# Tuning a nanobody against a DUF3775 protein

The target is a DUF3775 domain-containing protein from Hyphomicrobiales, possibly a single domain of it.

Target sequence: MLQDHDDDPVREELGSLISELSVDEQIDLVALTWLGRDDGRAADWDDVREQATYAHNRHTADYLCGNPLLDDHLEAGLDAIGLSCSG

Starting nanobody (VHH): QVQLQESGGGLVQAGGSLRLSCAASGRTSYLGAMGWFRQAPGKEREFVAAVSLSDGSTYYADSVKGRFTISRDNAKNTVFLQMNSLKPEDTAVYYCAGDSFDYPDEELFDVLYWGKGTQVTVSS

Modelled complex:
Amino acid sequence: MLQDHDDDPVREELGSLISELSVDEQIDLVALTWLGRDDGRAADWDDVREQATYAHNRHTADYLCGNPLLDDHLEAGLDAIGLSCSG
Amino acid sequence: QVQLQESGGGLVQAGGSLRLSCAASGRTSYLGAMGWFRQAPGKEREFVAAVSLSDGSTYYADSVKGRFTISRDNAKNTVFLQMNSLKPEDTAVYYCAGDSFDYPDEELFDVLYWGKGTQVTVSS
């Protein structure tokens, strides 16, 4: 029942790591997550990153860690901008 | 850009009801939460209610709990504020608010987008 929760020790460690990143790095992570979530393309990157810049606040790390699909969204986002090894 | 447009304000007698609507347009895929703030003459703008657009969780200021209900229409990017048992103290300009993150708790809801406001006046 409680296998996959926001309380997962791995997710807590990830939250600490994300909180230690620079503001720009946190913004990049949000933008990648949104790009992957929304099936975006490389051409959308500048716009998605601008939106993530506007959205950034003191709760960005909590937002990212609260997403149970974070891994899938980040992988899809990286793939969309050509940073995955799948091609 | 997200644009927020309120409607439904007006004059009502104490004990009455009003329903406010807020329609979001533009880049609404980047909205995570929507809600309402209000500002009475001579006071600071204060949180009223908010709803997560991802899971529907709702949050209310203590002063409106049990009297106001926030709801959403996912198909049209619209949120509603049903205001029952209105009191003269509820008189204010009500502002629709939007945040990209879906933490609509009063302390976590960092408003990115504001509507223009709609006047609600509750007479004795």

Residues are numbered sequentially along each chain, not by an antibody scheme. The site spans the target's helical residues V30, W34, R37, D38, D47, V48, Q51, Y54 and A55, a loop from H56 to H59, and helical T60, D62 and Y63. All structures and changes in binding are computed by a model that evaluates predicted interfaces; none is measured.

At the start, the binder's CDR1 pairs R27 with target D47, hydrogen-bonds through the S29 backbone to target R37, and rests Y30 on target W34 and Q51. In CDR3, F101 nestles between target W34 and Y63, while S100, Y103, L108, D110 and L112 meet target A55, D62, H59, N57 and Y54, respectively. Each round mutates the parent, the best design so far, and is judged against it.

## Round 1: Position 101

Changing F to L at position 101 gives a poorer predicted binder. The parent's ring sits among target W34, A55, H56, N57, T60 and Y63. Leucine is hydrophobic but smaller and not flat, so it may fill this space less well, though the variant cannot be placed reliably. The parent stays.

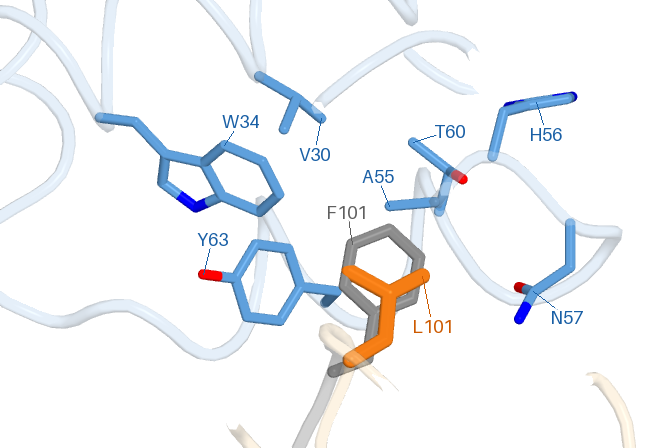
F to L at position 101, with the old side chain gray, the new one orange, and target residues including W34, A55 and Y63 blue. Here and below, any dashes link polar atoms that lie close in one sampled model; the description keeps to bonds found in a majority of the models.

## Round 2: Positions 108 and 110

With L to S at position 108 and D to N at position 110, predicted affinity rises. These CDR3 residues still touch target H59 and N57, respectively. Elsewhere, binder L112 gains a backbone hydrogen bond to target Y54 and contact with A55, and binder Y113 hydrogen-bonds to target Q51. The binder's R27 loses its salt bridge, and its S100 leaves target A55.

Less bulk or less negative charge may let the loop settle better on this acidic protein. Both mutations carry forward.

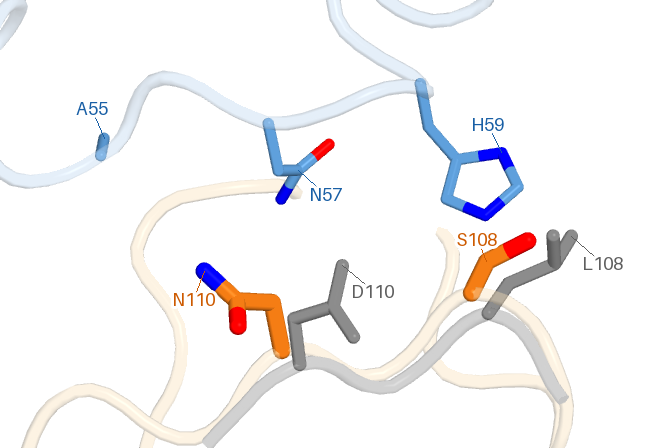
L to S at position 108 and D to N at position 110, beside target A55, N57 and H59.

## Round 3: Positions 30 and 100

Y to D at position 30 and S to G at position 100 come out far behind in the prediction. Both parent residues touch target W34, and the tyrosine also meets target Q51. The variant has no dependable pose, but a short acid probably covers tryptophan poorly, and glycine may loosen CDR3. Neither is kept.

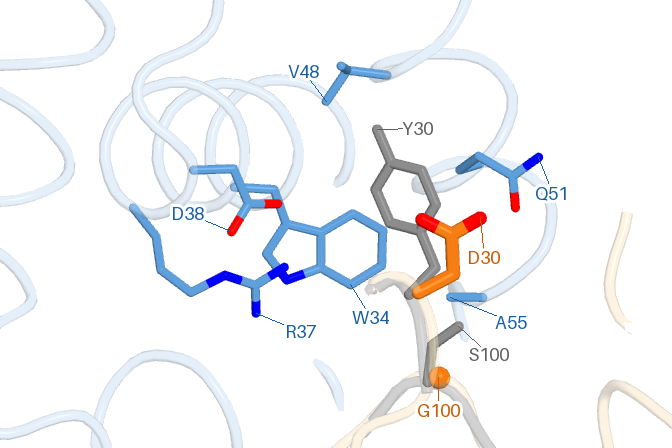
Y to D at position 30 and S to G at position 100, overlaid on the parent's pose near target W34 and Q51.

## Round 4: Positions 30 and 101

Y to L at position 30 with F to N at position 101 is expected to reduce affinity sharply. The pair removes both aromatic rings that lie against target W34, and the modelled placement becomes uncertain. Lost packing is a plausible cause, though the cost cannot be divided between the mutations. The parent stands.

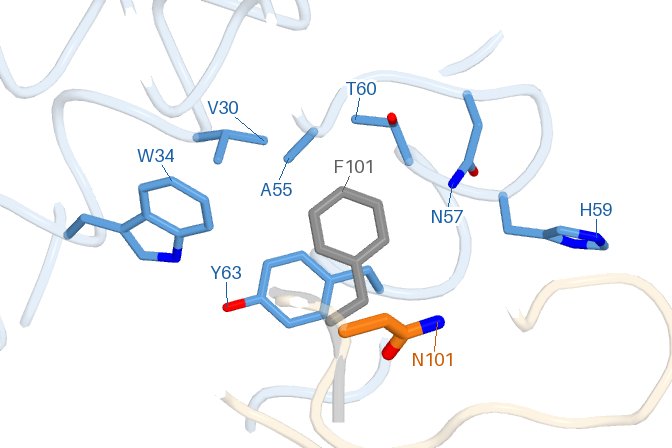
F to N at position 101, superimposed on the parent's pose among target W34, A55 and Y63.

## Round 5: Positions 101 and 110

After F to R at position 101 and N to S at position 110, predicted affinity falls steeply. Both original side chains touch target N57, and no trustworthy pose shows where their replacements go. Arginine would bring charge into the ring's seat by target W34 and Y63, where shedding water may be costly. Both are dropped.

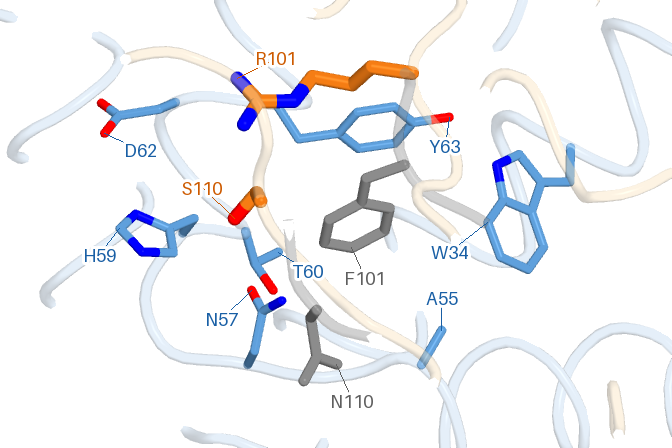
F to R at position 101 and N to S at position 110, with target W34, N57 and Y63.

## Round 6: Positions 101 and 112

F to Y at position 101 plus L to A at position 112 makes a much poorer predicted binder. Its contacts are unresolved. The added hydroxyl may not fit where phenylalanine sits, while alanine offers less surface than the leucine covering target Y54 and A55. Either could be responsible, and neither is retained.

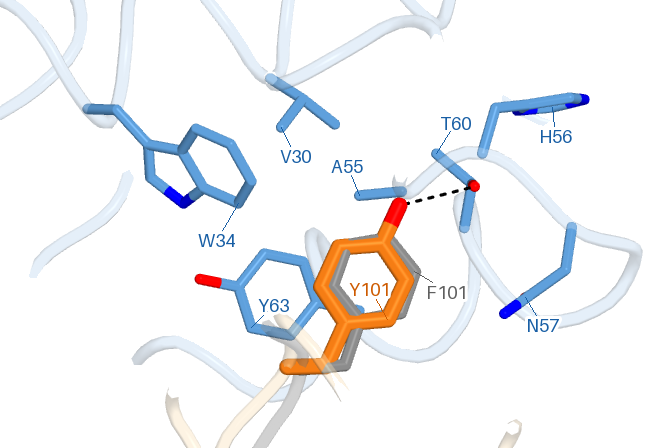
F to Y at position 101, among target W34, A55, T60 and Y63.

## Round 7: Positions 29 and 55

S to R at position 29 and D to G at position 55 come out ahead in the prediction. The parent's S29 only grazes target R37 and D38, whereas arginine makes a backbone hydrogen bond to the former and a salt bridge with the latter. Binder R27 regains target D47 and binder F101 reaches target V30, although hydrogen bonds from binder E107 and Y113 to target R58 and Q51 disappear.

Binder position 55, in CDR2, has no stable contact either way, so arginine is the likelier contributor, but it is not tested alone. Both enter the parent.

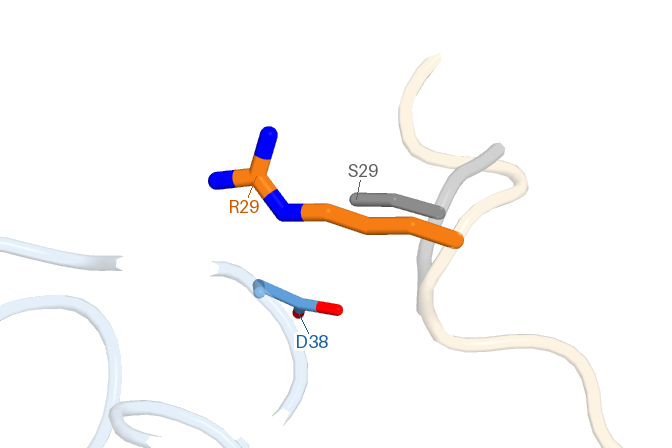
S to R at position 29, beside target D38.

## Round 8: Position 103

Y to R at position 103 is expected to enhance affinity. The tyrosine hydrogen-bonds to target N57 and leans on H59 and Y63; arginine instead hydrogen-bonds to the backbone of target D62. Binder E107 gains a salt bridge with target R58, while binder F101 leaves target V30. A long, positive hydrogen-bond donor may suit this acidic spot. The mutation is kept.

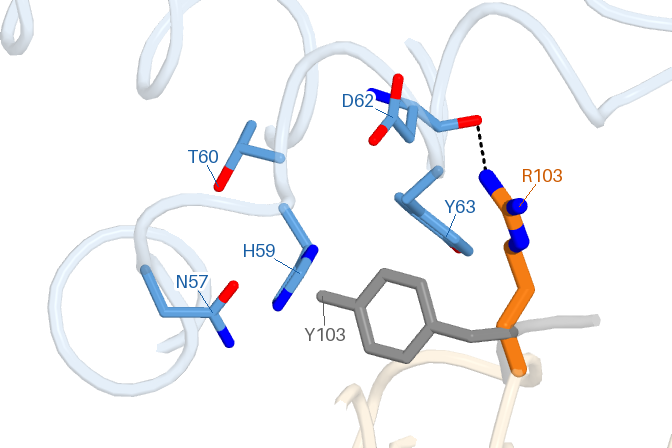
Y to R at position 103, with target N57, H59, D62 and Y63.

## Round 9: Positions 30 and 113

Y to L at position 30 and Y to L at position 113 leave the design far behind in the prediction. In the parent, the first ring contacts target W34 and Q51, and the second target Y54. Leucine may be a poor substitute against aromatic partners, though no reliable pose confirms this. Both tyrosines stay.

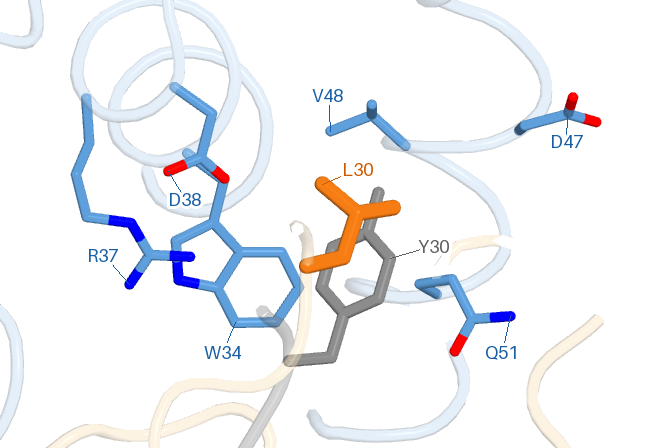
Y to L at position 30, near target W34, V48 and Q51.

## Round 10: Positions 101 and 102

With F to W at position 101 and D to E at position 102, predicted affinity falls greatly. Tryptophan adds a hydrogen bond to target N57 but loses W34, and glutamate only brushes target Y63, against which aspartate rested. Binder R29 and R103 lose their hydrogen bonds, and binder S108 leaves target H59. The larger side chains may push the interface out of register. The parent is unchanged.

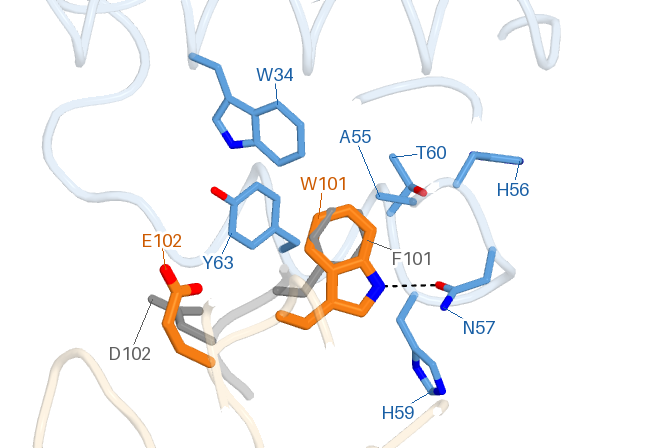
F to W at position 101 and D to E at position 102, with target W34, N57 and Y63.

## Round 11: Positions 108 and 112

S to L at position 108 with L to W at position 112 yields a far poorer predicted binder, one that cannot be positioned with confidence. Like the serine, leucine at 108 touches target H59 in the starting design, so suspicion falls more on tryptophan crowding target Y54 and A55, the partners of binder L112. Both are discarded.

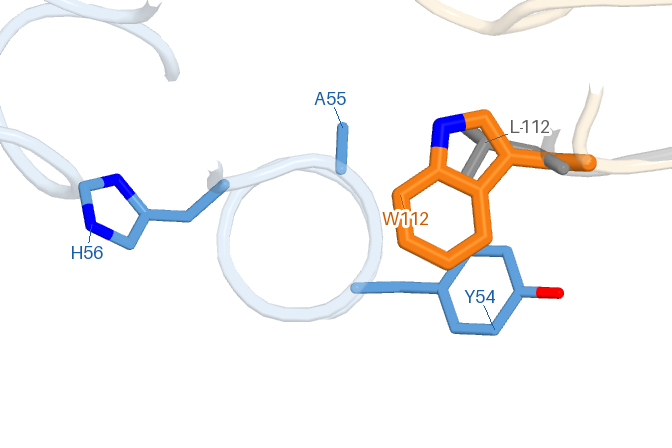
L to W at position 112, beside target Y54, A55 and H56.

## Round 12: Positions 30 and 100

Y to W at position 30 and S to N at position 100 are expected to reduce affinity. Both positions keep their contacts; tryptophan adds target V48, and asparagine adds target A55 and a hydrogen bond to Q51. However, binder R29 loses its bond to target R37, and binder E107 trades its salt bridge with target R58 for a backbone hydrogen bond to H59. Local gains seem to carry costs elsewhere, and the parent remains.

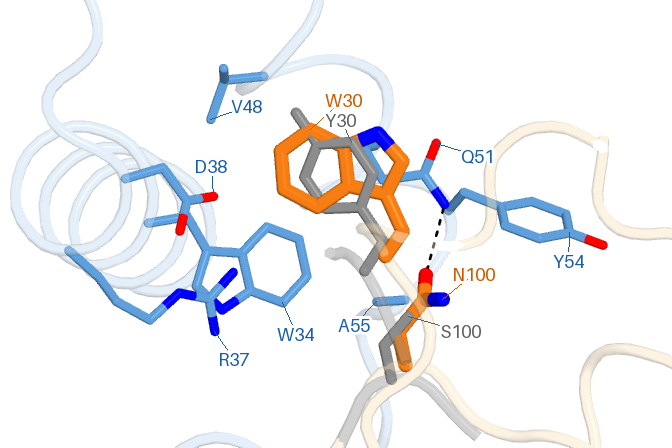
Y to W at position 30 and S to N at position 100, with target W34, V48, Q51 and A55.

## Round 13: Positions 103 and 108

R to G at position 103 and S to G at position 108 come out behind in the prediction. The hydrogen bond to target D62 and the packing against target H59 vanish, with neither glycine holding a contact. These losses, perhaps with added loop flexibility, could explain the result. Neither mutation carries forward.

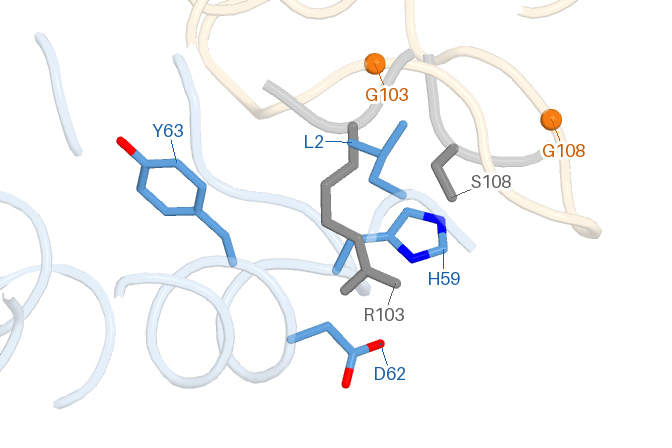
R to G at position 103 and S to G at position 108, near target H59, D62 and Y63.

## Round 14: Positions 29 and 103

With R to K at position 29 and R to G at position 103, predicted affinity falls. Lysine preserves the charge and the backbone bond to target R37. Glycine again gives up target D62, and binder S108 slips off target H59. The resemblance to round 13 points toward the glycine without clearing lysine. The parent is retained.

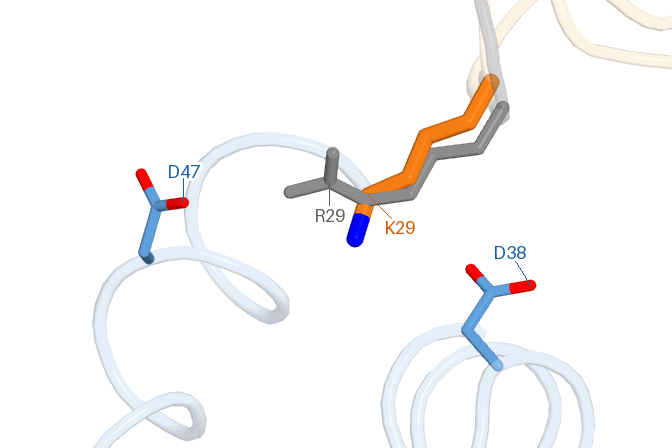
R to K at position 29, with target D38 and D47.

## Round 15: Positions 29 and 108

R to L at position 29 plus S to G at position 108 is a much poorer predicted binder. The backbone bond to target R37 goes, and leucine lies against target D38, probably a poor match for a carboxylate. Glycine releases target H59, while binder E107 loses its salt bridge and binder L112 its backbone bond. Both are set aside.

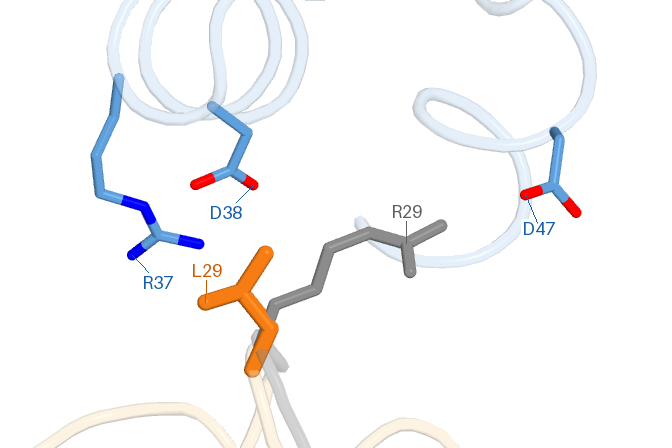
R to L at position 29, near target R37, D38 and D47.

## Round 16: Positions 103 and 108

R to F at position 103 with S to R at position 108 gives a better predicted binder. Phenylalanine replaces the hydrogen bond to the target's D62 backbone with packing across H59, D62 and Y63. Arginine maintains contact with target H59, though binder N110 leaves target N57. The pair may work by adding an aromatic surface while keeping the loop's net charge. Both are adopted.

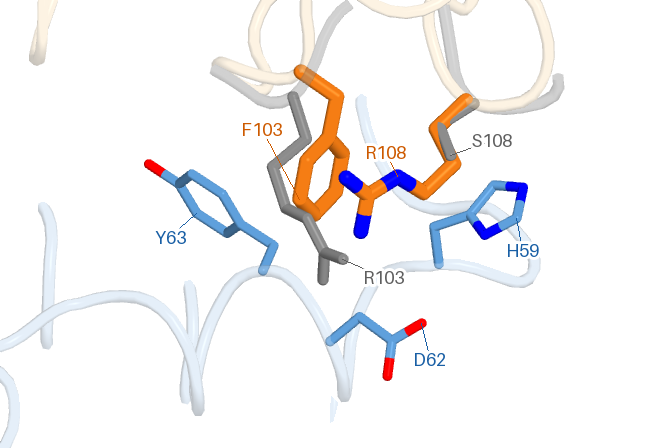
R to F at position 103 and S to R at position 108, with target H59, D62 and Y63.

## The resulting design

The best design comes from round 16 and carries R29, G55, F103, R108 and N110. It is far ahead of the start in the prediction, with a confidently modelled interface.

Final sequence: QVQLQESGGGLVQAGGSLRLSCAASGRTRYLGAMGWFRQAPGKEREFVAAVSLSGGSTYYADSVKGRFTISRDNAKNTVFLQMNSLKPEDTAVYYCAGDSFDFPDEERFNVLYWGKGTQVTVSS

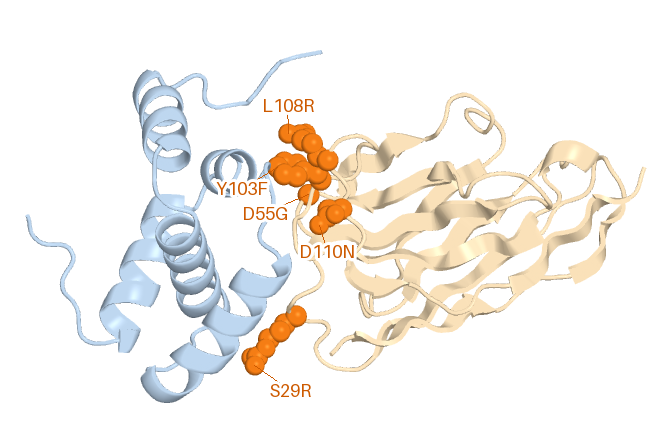
The final complex, with the target pale blue, the binder pale orange and side chains that differ from the start as orange spheres.

## What this target wants from a binder

The predictions favor a closely fitted aromatic core: binder F101 among target W34, A55, N57, T60 and Y63, with binder Y30 and a small S100 also against target W34. Binder L112 and Y113 cover target Y54, and binder D102 rests on target Y63. Every variant altering these positions falls behind, although only position 101 is mutated alone.

Around that core, the predictions favor arginine at binder position 29, near target R37 and D38, alongside the untested R27 that pairs with target D47. At 103, they favor a side chain that engages target D62, with phenylalanine doing best when paired with arginine at 108.

They argue against shrinking or enlarging the core residues, putting leucine at 29, and using glycine at 103 or 108, with the caution that most of this evidence comes from paired mutations.